# Fitting a helical minibinder to the strands and loop of LolB

A β-sheet offers a helical binder an awkward mixture of small side chains, long charged ones and backbone groups that need hydrogen-bond partners. The chemical problem is to cover such a surface without stranding its polar atoms. The target here was the outer-membrane lipoprotein LolB from Methylocucumis oryzae, and the binder had 83 residues. All structures and binding effects were computed rather than measured.

Target sequence: MATPQTTGYSRQELISHYDLQRWMFAGRIAVTSSKDSWTANIAWQHVAEQEHLKLSGPWGQSATTIDLNQHEVVINRGTEGQKSSVEPEIFIQQQLGIAVPLLALRYWVLGLPEPGQNYQDVVSGFYQNGWLVEYPLMQVGEYLLPKKVIITHPKVKLKLVIDQWNFNES

Starting binder: NSKEELLQAFKDIMKENEEYFKELNPEDKIDAEKLFYGMINSEDEEEYEKYKKKMKKRFEDDPELQEILDDLFLAFLELKQQQ

Here is the predicted structure of the unmutated complex.
């Protein structure tokens, strides 16, 4: 036995990831709610407090980008960008039909609960603010990080498969 | 070729969920296969999205099948990325 025998997820091994100021990944996401469902390729770039997400279909067309910069969100669907006049997460829900807290999600994709708020451990994840976050599969590259993330709320379920993590940038 | 890989991914998912599909009535099974073949024969995103929506709607009352369909759609995206 050269490696520990675990479920693959251990929050204790991931705590140092709170210090990551720059990361990005490419993968695939499925979102299902009572009113809609969709799947897309997803690319997420995170630098400090800025997020840039790109969602696209199998042929790379119908791309949607989401740029979160401090307290402003811009969503671009093809040729035209739309800036928020309301809270970023409310705007995102209006534009994409997703009631997922993006500000918490940037920690959940790293295997970690949103800081400063309570959570409760479960077998391979945690429960936080009405959301069950589970990590059925982890991967090891430069860091131990999630490969598959399942995020469940009574009205919404997300499946995220992360194909490649990257920490280099400019 | 990508169509053959998609058909194999479909077969793999069906095998992984063999217990569920054994209990599916024949009409539902035929409909799922027809819609899946429509999806894999799609030539653009509009056609693909049409079949995807038809599948989700056709089986909207079956949560276990909805989970399987999500896995199928994720596999479709993976294989298209490889091309």
């Amino acid at each position: 036995m050269a490696t520990p025998q675990t479920t693959g997820y251990s929050r204790q091994e991931l705590i140092s990831h709170y210090d990551l100021q720059r990361w990005m990944f490419a993968g695939r996401i499925a979102v299902t709610s009572s009113k809609d469902s969709w799947t897309a390729n997803i690319a997420w770039q995170h630098v400090a407090e800025q997020e840039h997400l790109k969602l696209s279909g199998p042929w790379g067309q119908s791309a949607t980008t989401i740029d979160l910069n401090q307290h402003e969100v811009v969503i671009n669907r093809g040729t035209e960008g739309q800036k928020s006049s309301v809270e970023p997460e409310i705007f995102i829900q209006q534009q994409l039909g997703i009631a997922v807290p993006l500000l918490a999600l940037r920690y959940w994709v790293l295997g970690l609960p949103e800081p400063g708020q309570n959570y409760q451990d479960v077998v391979s994840g945690f429960y936080q603010n009405g959301w069950l976050v589970e990590y059925p599969l982890m991967q090891v590259g430069e860091y131990l990080l999630p490969k598959k993330v399942i995020i469940t709320h009574p009205k919404v379920k997300l499946k995220l498969v992360i194909d490649q993590w990257n920490f280099n940038e400019s | 070729n990508s169509k053959e890989e998609l058909l194999q991914a479909f077969k793999d998912i069906m095998k992984e969920n063999e217990e569920y599909f054994k209990e599916l009535n024949p009409e539902d099974k035929i409909d799922a296969e027809k819609l899946f073949y429509g999806m894999i024969n799609s030539e653009d995103e509009e056609e693909y999205e049409k079949y995807k929506k038809k599948m989700k709607k056709r089986f909207e009352d079956d949560p276990e099948l909805q989970e399987i369909l999500d896995d199928l759609f994720l596999a479709f995206l993976e294989l298209k990325q490889q091309q």

Binder helices 3 and 4 lay against the target's strands and its loop from G57 to S62. Each trial mutated the baseline, the best binder up to that point, and was compared with it.

## The strand around target T39

Trial 1 changed K to E at position 52 and K to F at position 56, and predicted binding was improved. In helix 3, K52 had hydrogen-bonded to target T39. E52 did so too, while also bonding to that residue's backbone and touching target W38. K56 had only grazed the target, whereas F56 rested against its K35, D36 and S37. A carboxylate can accept a backbone hydrogen bond and a ring can cover a flat surface, so either may have helped. Both were carried forward.

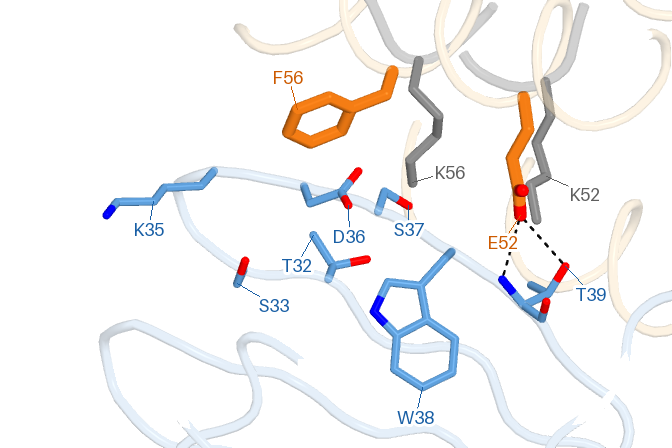
K to E at position 52 and K to F at position 56, with old side chains gray, new ones orange and target residues, including S37, W38 and T39, blue. Dashes in these pictures mark polar contacts in a single prediction; the text follows the consensus of the predictions, so the two can differ.

## Where the strands meet the loop

With E to F at position 49, L to H at position 77 and K to I at position 80, trial 2 was predicted to bind better. F49 in helix 3 met target G57, P58 and S62, where E49 had made little contact. In helix 4, H77 kept the leucine's neighbors, reached target G57 and hydrogen-bonded to target T39 and N41, suggesting that a polar ring suited this spot. I80 lay against target P58 and W59 as the lysine had, but without a charge. All three entered the baseline.

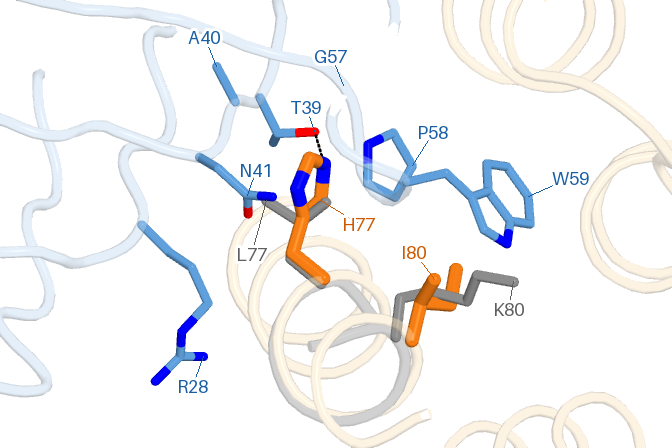
L to H at position 77 and K to I at position 80, beside target T39, N41, P58 and W59.

## The patch around target A30 and its neighboring strand

Trial 3, D to I at position 70 and L to F at position 74, scored above the baseline. I70 gave up the aspartate's hydrogen bond to target T32 but stayed on target A30. F74 lost a backbone hydrogen bond to target R28, yet extended the leucine's coverage of R28, I29 and A30 to target T39, K159 and V161. Small residues and the hydrocarbon stems of charged ones plausibly made a good bed for the ring. Both mutations were kept.

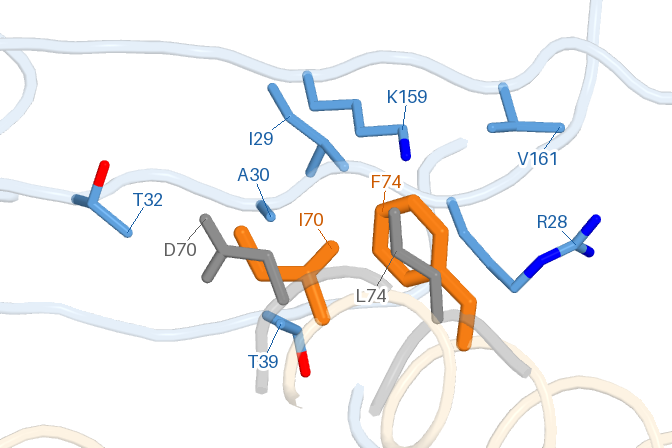
D to I at position 70 and L to F at position 74, near target R28, A30 and V161.

F to L at position 56 and I to L at position 70 made trial 4 a much poorer predicted binder. F56 had by then covered target T32, S37, W38 and T39, but leucine merely brushed S37, and binder E52 lost its bond to the target backbone. L70 still touched target A30 and added K159, so the missing ring seemed the likelier cause.

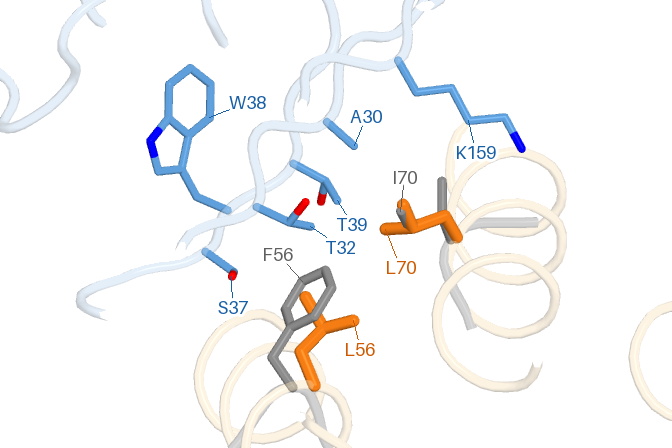
F to L at position 56 and I to L at position 70, with target A30, S37 and W38.

## The rim of the interface

Trial 5 combined K to Y at position 29, D to T at position 44 and Q to K at position 81. Predicted binding was essentially unchanged, and the baseline stayed. Position 29, in helix 2, had no lasting target contact with either residue. Loop position 44 only skimmed target W59, and position 81 kept just a faint contact with target P58.

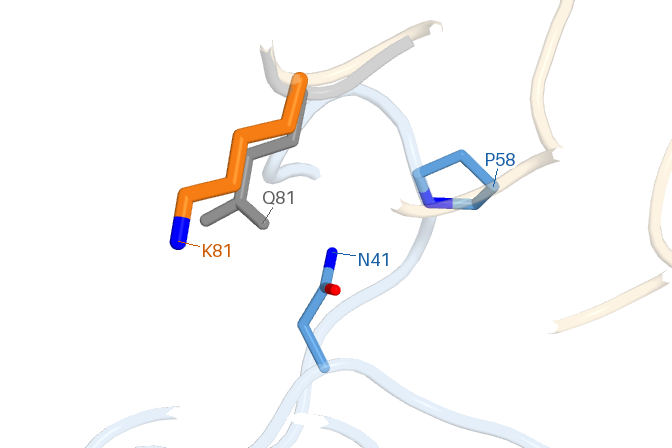
Q to K at position 81, near target N41 and P58.

In trial 6, F to M at position 21 with D to T at position 44 scored about level with the baseline and was not adopted. Position 21, in helix 1, stayed clear of the target, and T44 was as marginal to target W59 as the aspartate had been.

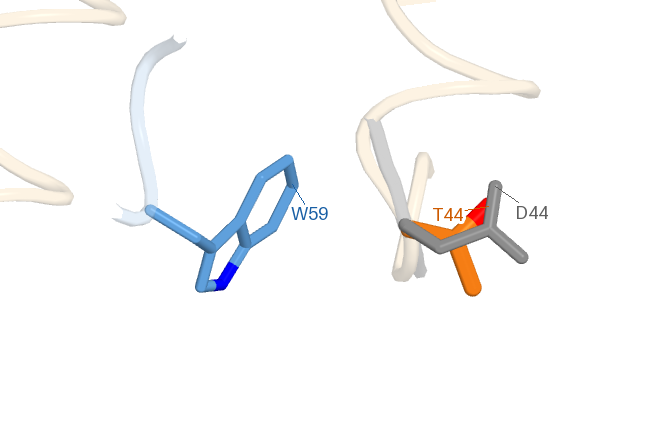
D to T at position 44, beside target W59.

## The middle of helix 4

Trial 7 changed S to W at position 42 and H to S at position 77, and was predicted to bind much worse. W42 lost the serine's faint contact with target W59. S77 hydrogen-bonded to target N41, but lost the histidine's bond to T39 and its contact with A40 and G57. Serine was probably too small to span the target's strand and loop.

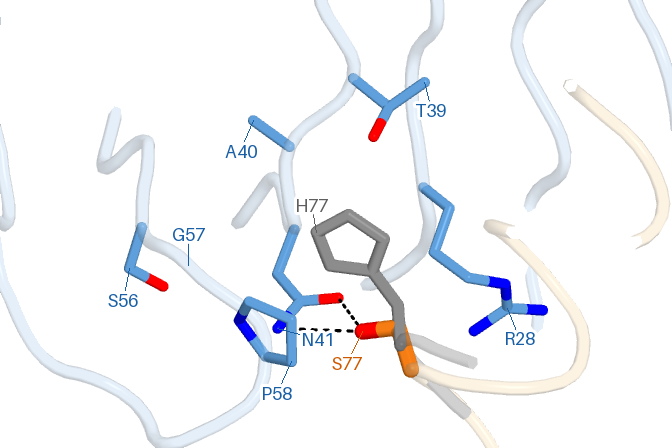
H to S at position 77, among target T39, A40, N41 and P58.

Predicted binding was sharply reduced in trial 8, which introduced Q to E at position 66, I to E at position 70 and F to E at position 74. E66 remained peripheral, and E70 left target A30. E74 formed a salt bridge with target R28, but abandoned the rest of the ring's patch and lay near the like charge of target D163. Charge pairing apparently could not replace nonpolar coverage.

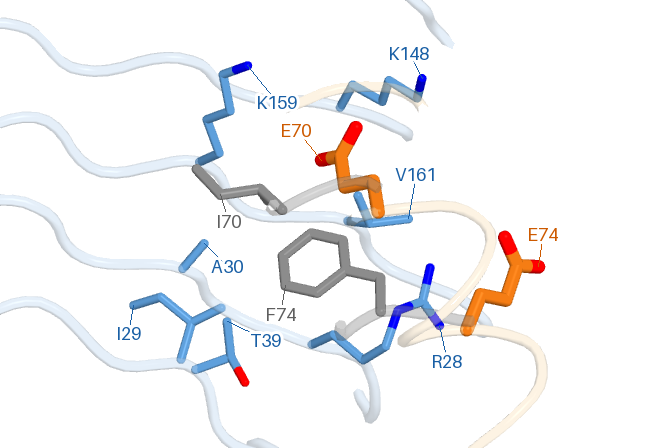
I to E at position 70 and F to E at position 74, near target R28, A30 and K159.

Trial 9, with D to S at position 44, F to L at position 56 and F to L at position 74, scored below the baseline. S44 stayed marginal, and L56 again lost most of the ring's contacts. L74 regained the backbone bond to target R28 and kept most neighbors, though not V161. With two rings removed together, their shares could not be separated.

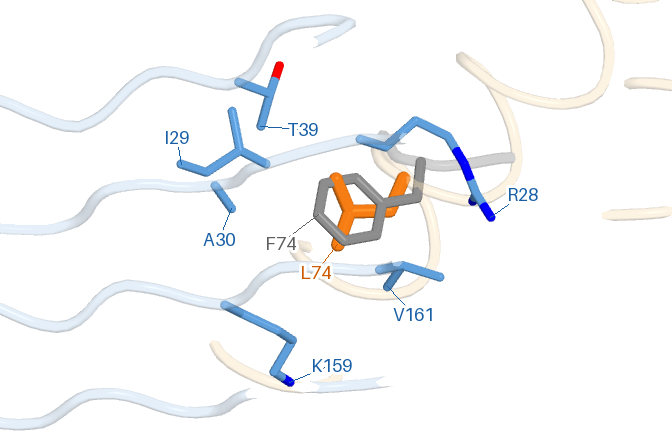
F to L at position 74, with target R28, A30 and V161.

The pairing of E to K at position 43 with F to I at position 74 in trial 10 was computed to be unfavorable. Loop position 43 hardly reached target W59 either way. I74 retained target R28, K159 and V161 but lost I29, A30 and T39, suggesting that a compact, branched side chain covered too little.

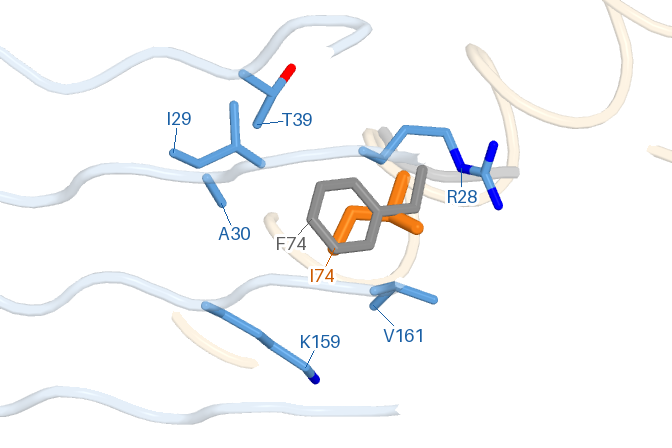
F to I at position 74, facing target R28, K159 and V161.

## The target loop and the adjoining strands

Trial 11 changed E to M at position 45 and H to E at position 77, and scored far below the baseline. In helix 3, E45 had hydrogen-bonded to the target backbone from W59 to S62 and to the S62 side chain. Methionine, lacking a carboxylate, only touched target Q61. E77 kept a bond to target T39 but lost A40, N41 and G57. Either loss could have been costly.

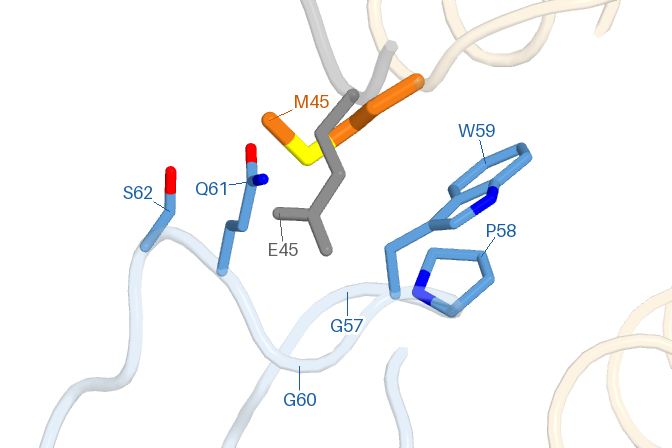
E to M at position 45, beside the target loop from G57 to S62.

E to R at position 43 and F to R at position 73 left trial 12 a far poorer predicted binder. F73 in helix 4 had rested on target T39, where a charge might be hard to accommodate. The mutant could not be placed reliably on the target, however, so no new contacts were available to explain the result.

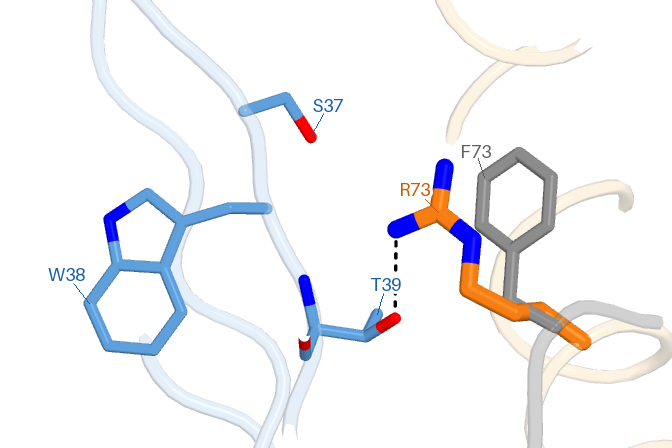
F to R at position 73, with target S37, W38 and T39.

Trial 13, E to L at position 43 and F to W at position 76, was predicted to bind worse. L43 drifted out of contact, while W76 in helix 4 met target P58 and W59 just as the phenylalanine had. The contacts offered no clear explanation.

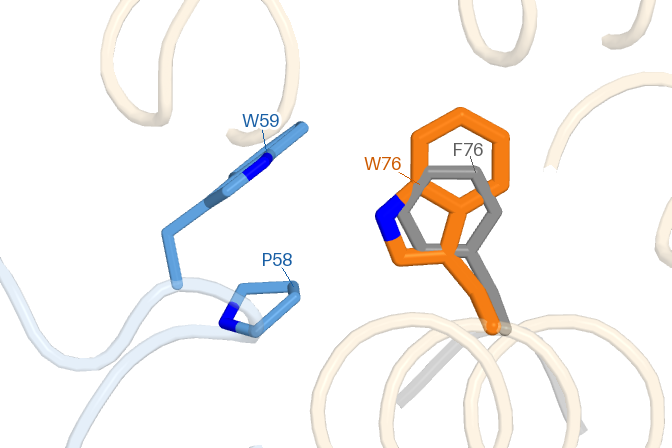
F to W at position 76, next to target P58 and W59.

Predicted binding was reduced in trial 14 by D to L at position 44 together with H to Y at position 77. L44 lost a marginal contact. Y77 kept the histidine's neighbors and added hydrogen bonds to the target backbone at T39 and A40. Binder E45, though, lost contact with target G57 and P58 and its bond to the W59 backbone. The larger ring or the mutation next to E45 may have disturbed that grip.

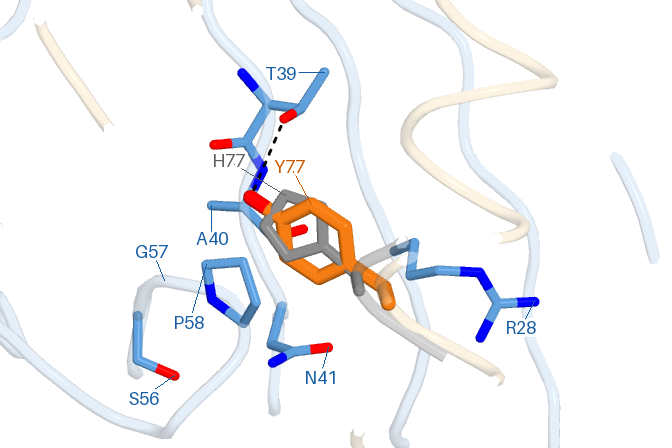
H to Y at position 77, among target T39, A40 and N41.

## Helices 3 and 4 across the site

Trial 15 changed F to L at position 49 and F to Q at position 74, which was computed to be strongly unfavorable. L49 only skimmed target G57, on which the ring had rested. Q74 hydrogen-bonded to target R28 and K159 through backbone groups, but left I29, A30, T39 and V161. Polar bonds again seemed a poor exchange for a broad nonpolar face.

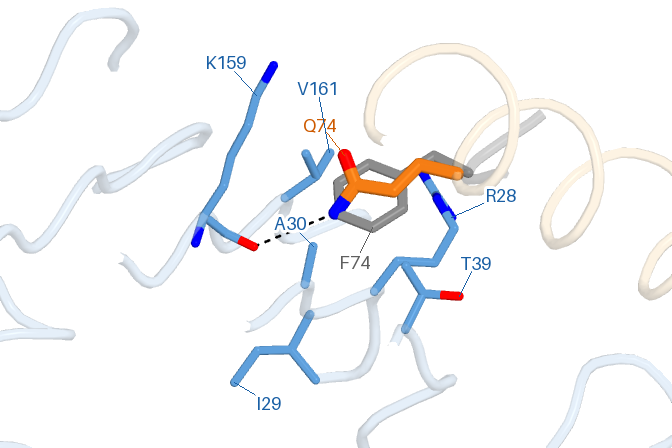
F to Q at position 74, near target R28, A30 and K159.

With Y to L at position 48 and E to A at position 67, trial 16 scored below the baseline. L48 in helix 3 kept target P58 and added W59. A67 in helix 4 lost the salt bridges to target K157 and K159, the more evident cost, although it was not tested alone.

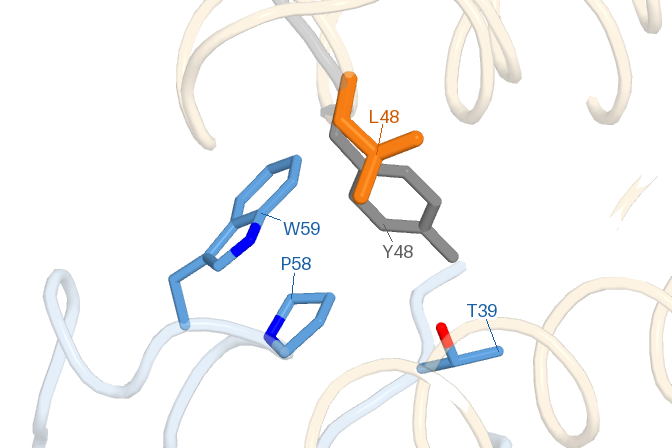
Y to L at position 48, beside target P58 and W59.

Trial 17, E to R at position 45 and F to M at position 74, was predicted to bind far worse. R45 touched target W59 and kept a backbone bond to Q61, but the glutamate's network was gone, probably because an arginine side chain donates hydrogen bonds where acceptors were needed. M74 reached target R28, I29 and V161 while losing A30, T39 and K159.

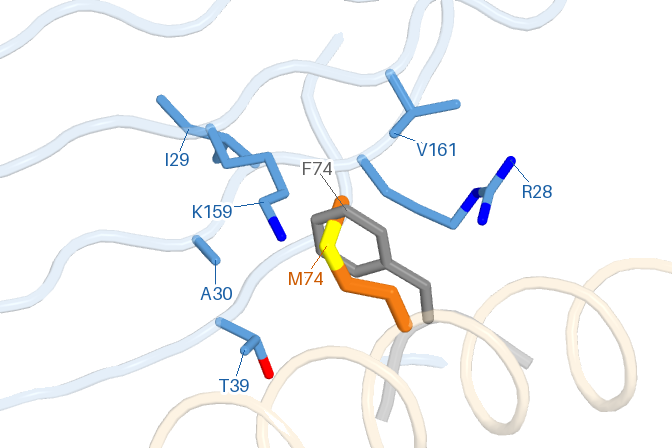
F to M at position 74, with target R28, I29 and V161.

## What the LolB surface asked of a binder

The best design came from trial 3, carried the mutations of the first three trials and was predicted to bind far better than the start.

Final binder: NSKEELLQAFKDIMKENEEYFKELNPEDKIDAEKLFYGMINSEDEEEYFKYEKKMFKRFEDDPELQEILIDLFFAFHELIQQQ

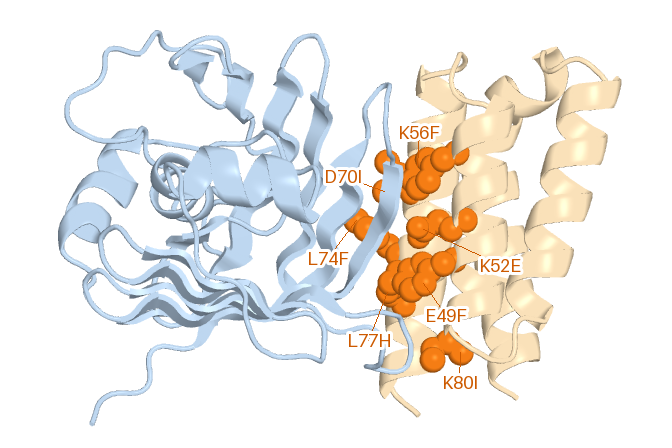
The whole final complex, with the target pale blue, the binder pale orange and side chains that differ from the start as orange spheres.

Because mutations came in groups, each position's role was inferred. The predictions favored hydrogen-bond acceptors facing the target backbone: binder E45 at the loop and E52 at target T39. They favored phenylalanine at binder position 56, over target S37 and W38, and at 74, over target A30 and V161, with histidine at 77 joining strand to loop. Nonpolar binder residues F49, I70, F73, F76 and I80 completed the cover, while binder E67 and D71 paired with target lysines.

The predictions argued against designs that shrank the rings at binder positions 56, 74 or 77, put charge at 70, 73, 74 or 77, or removed the carboxylates at 45 or 67. Larger rings at 76 and 77 brought no predicted gain, and the mutations tried at 21, 29 and 81, like threonine at 44, made little difference.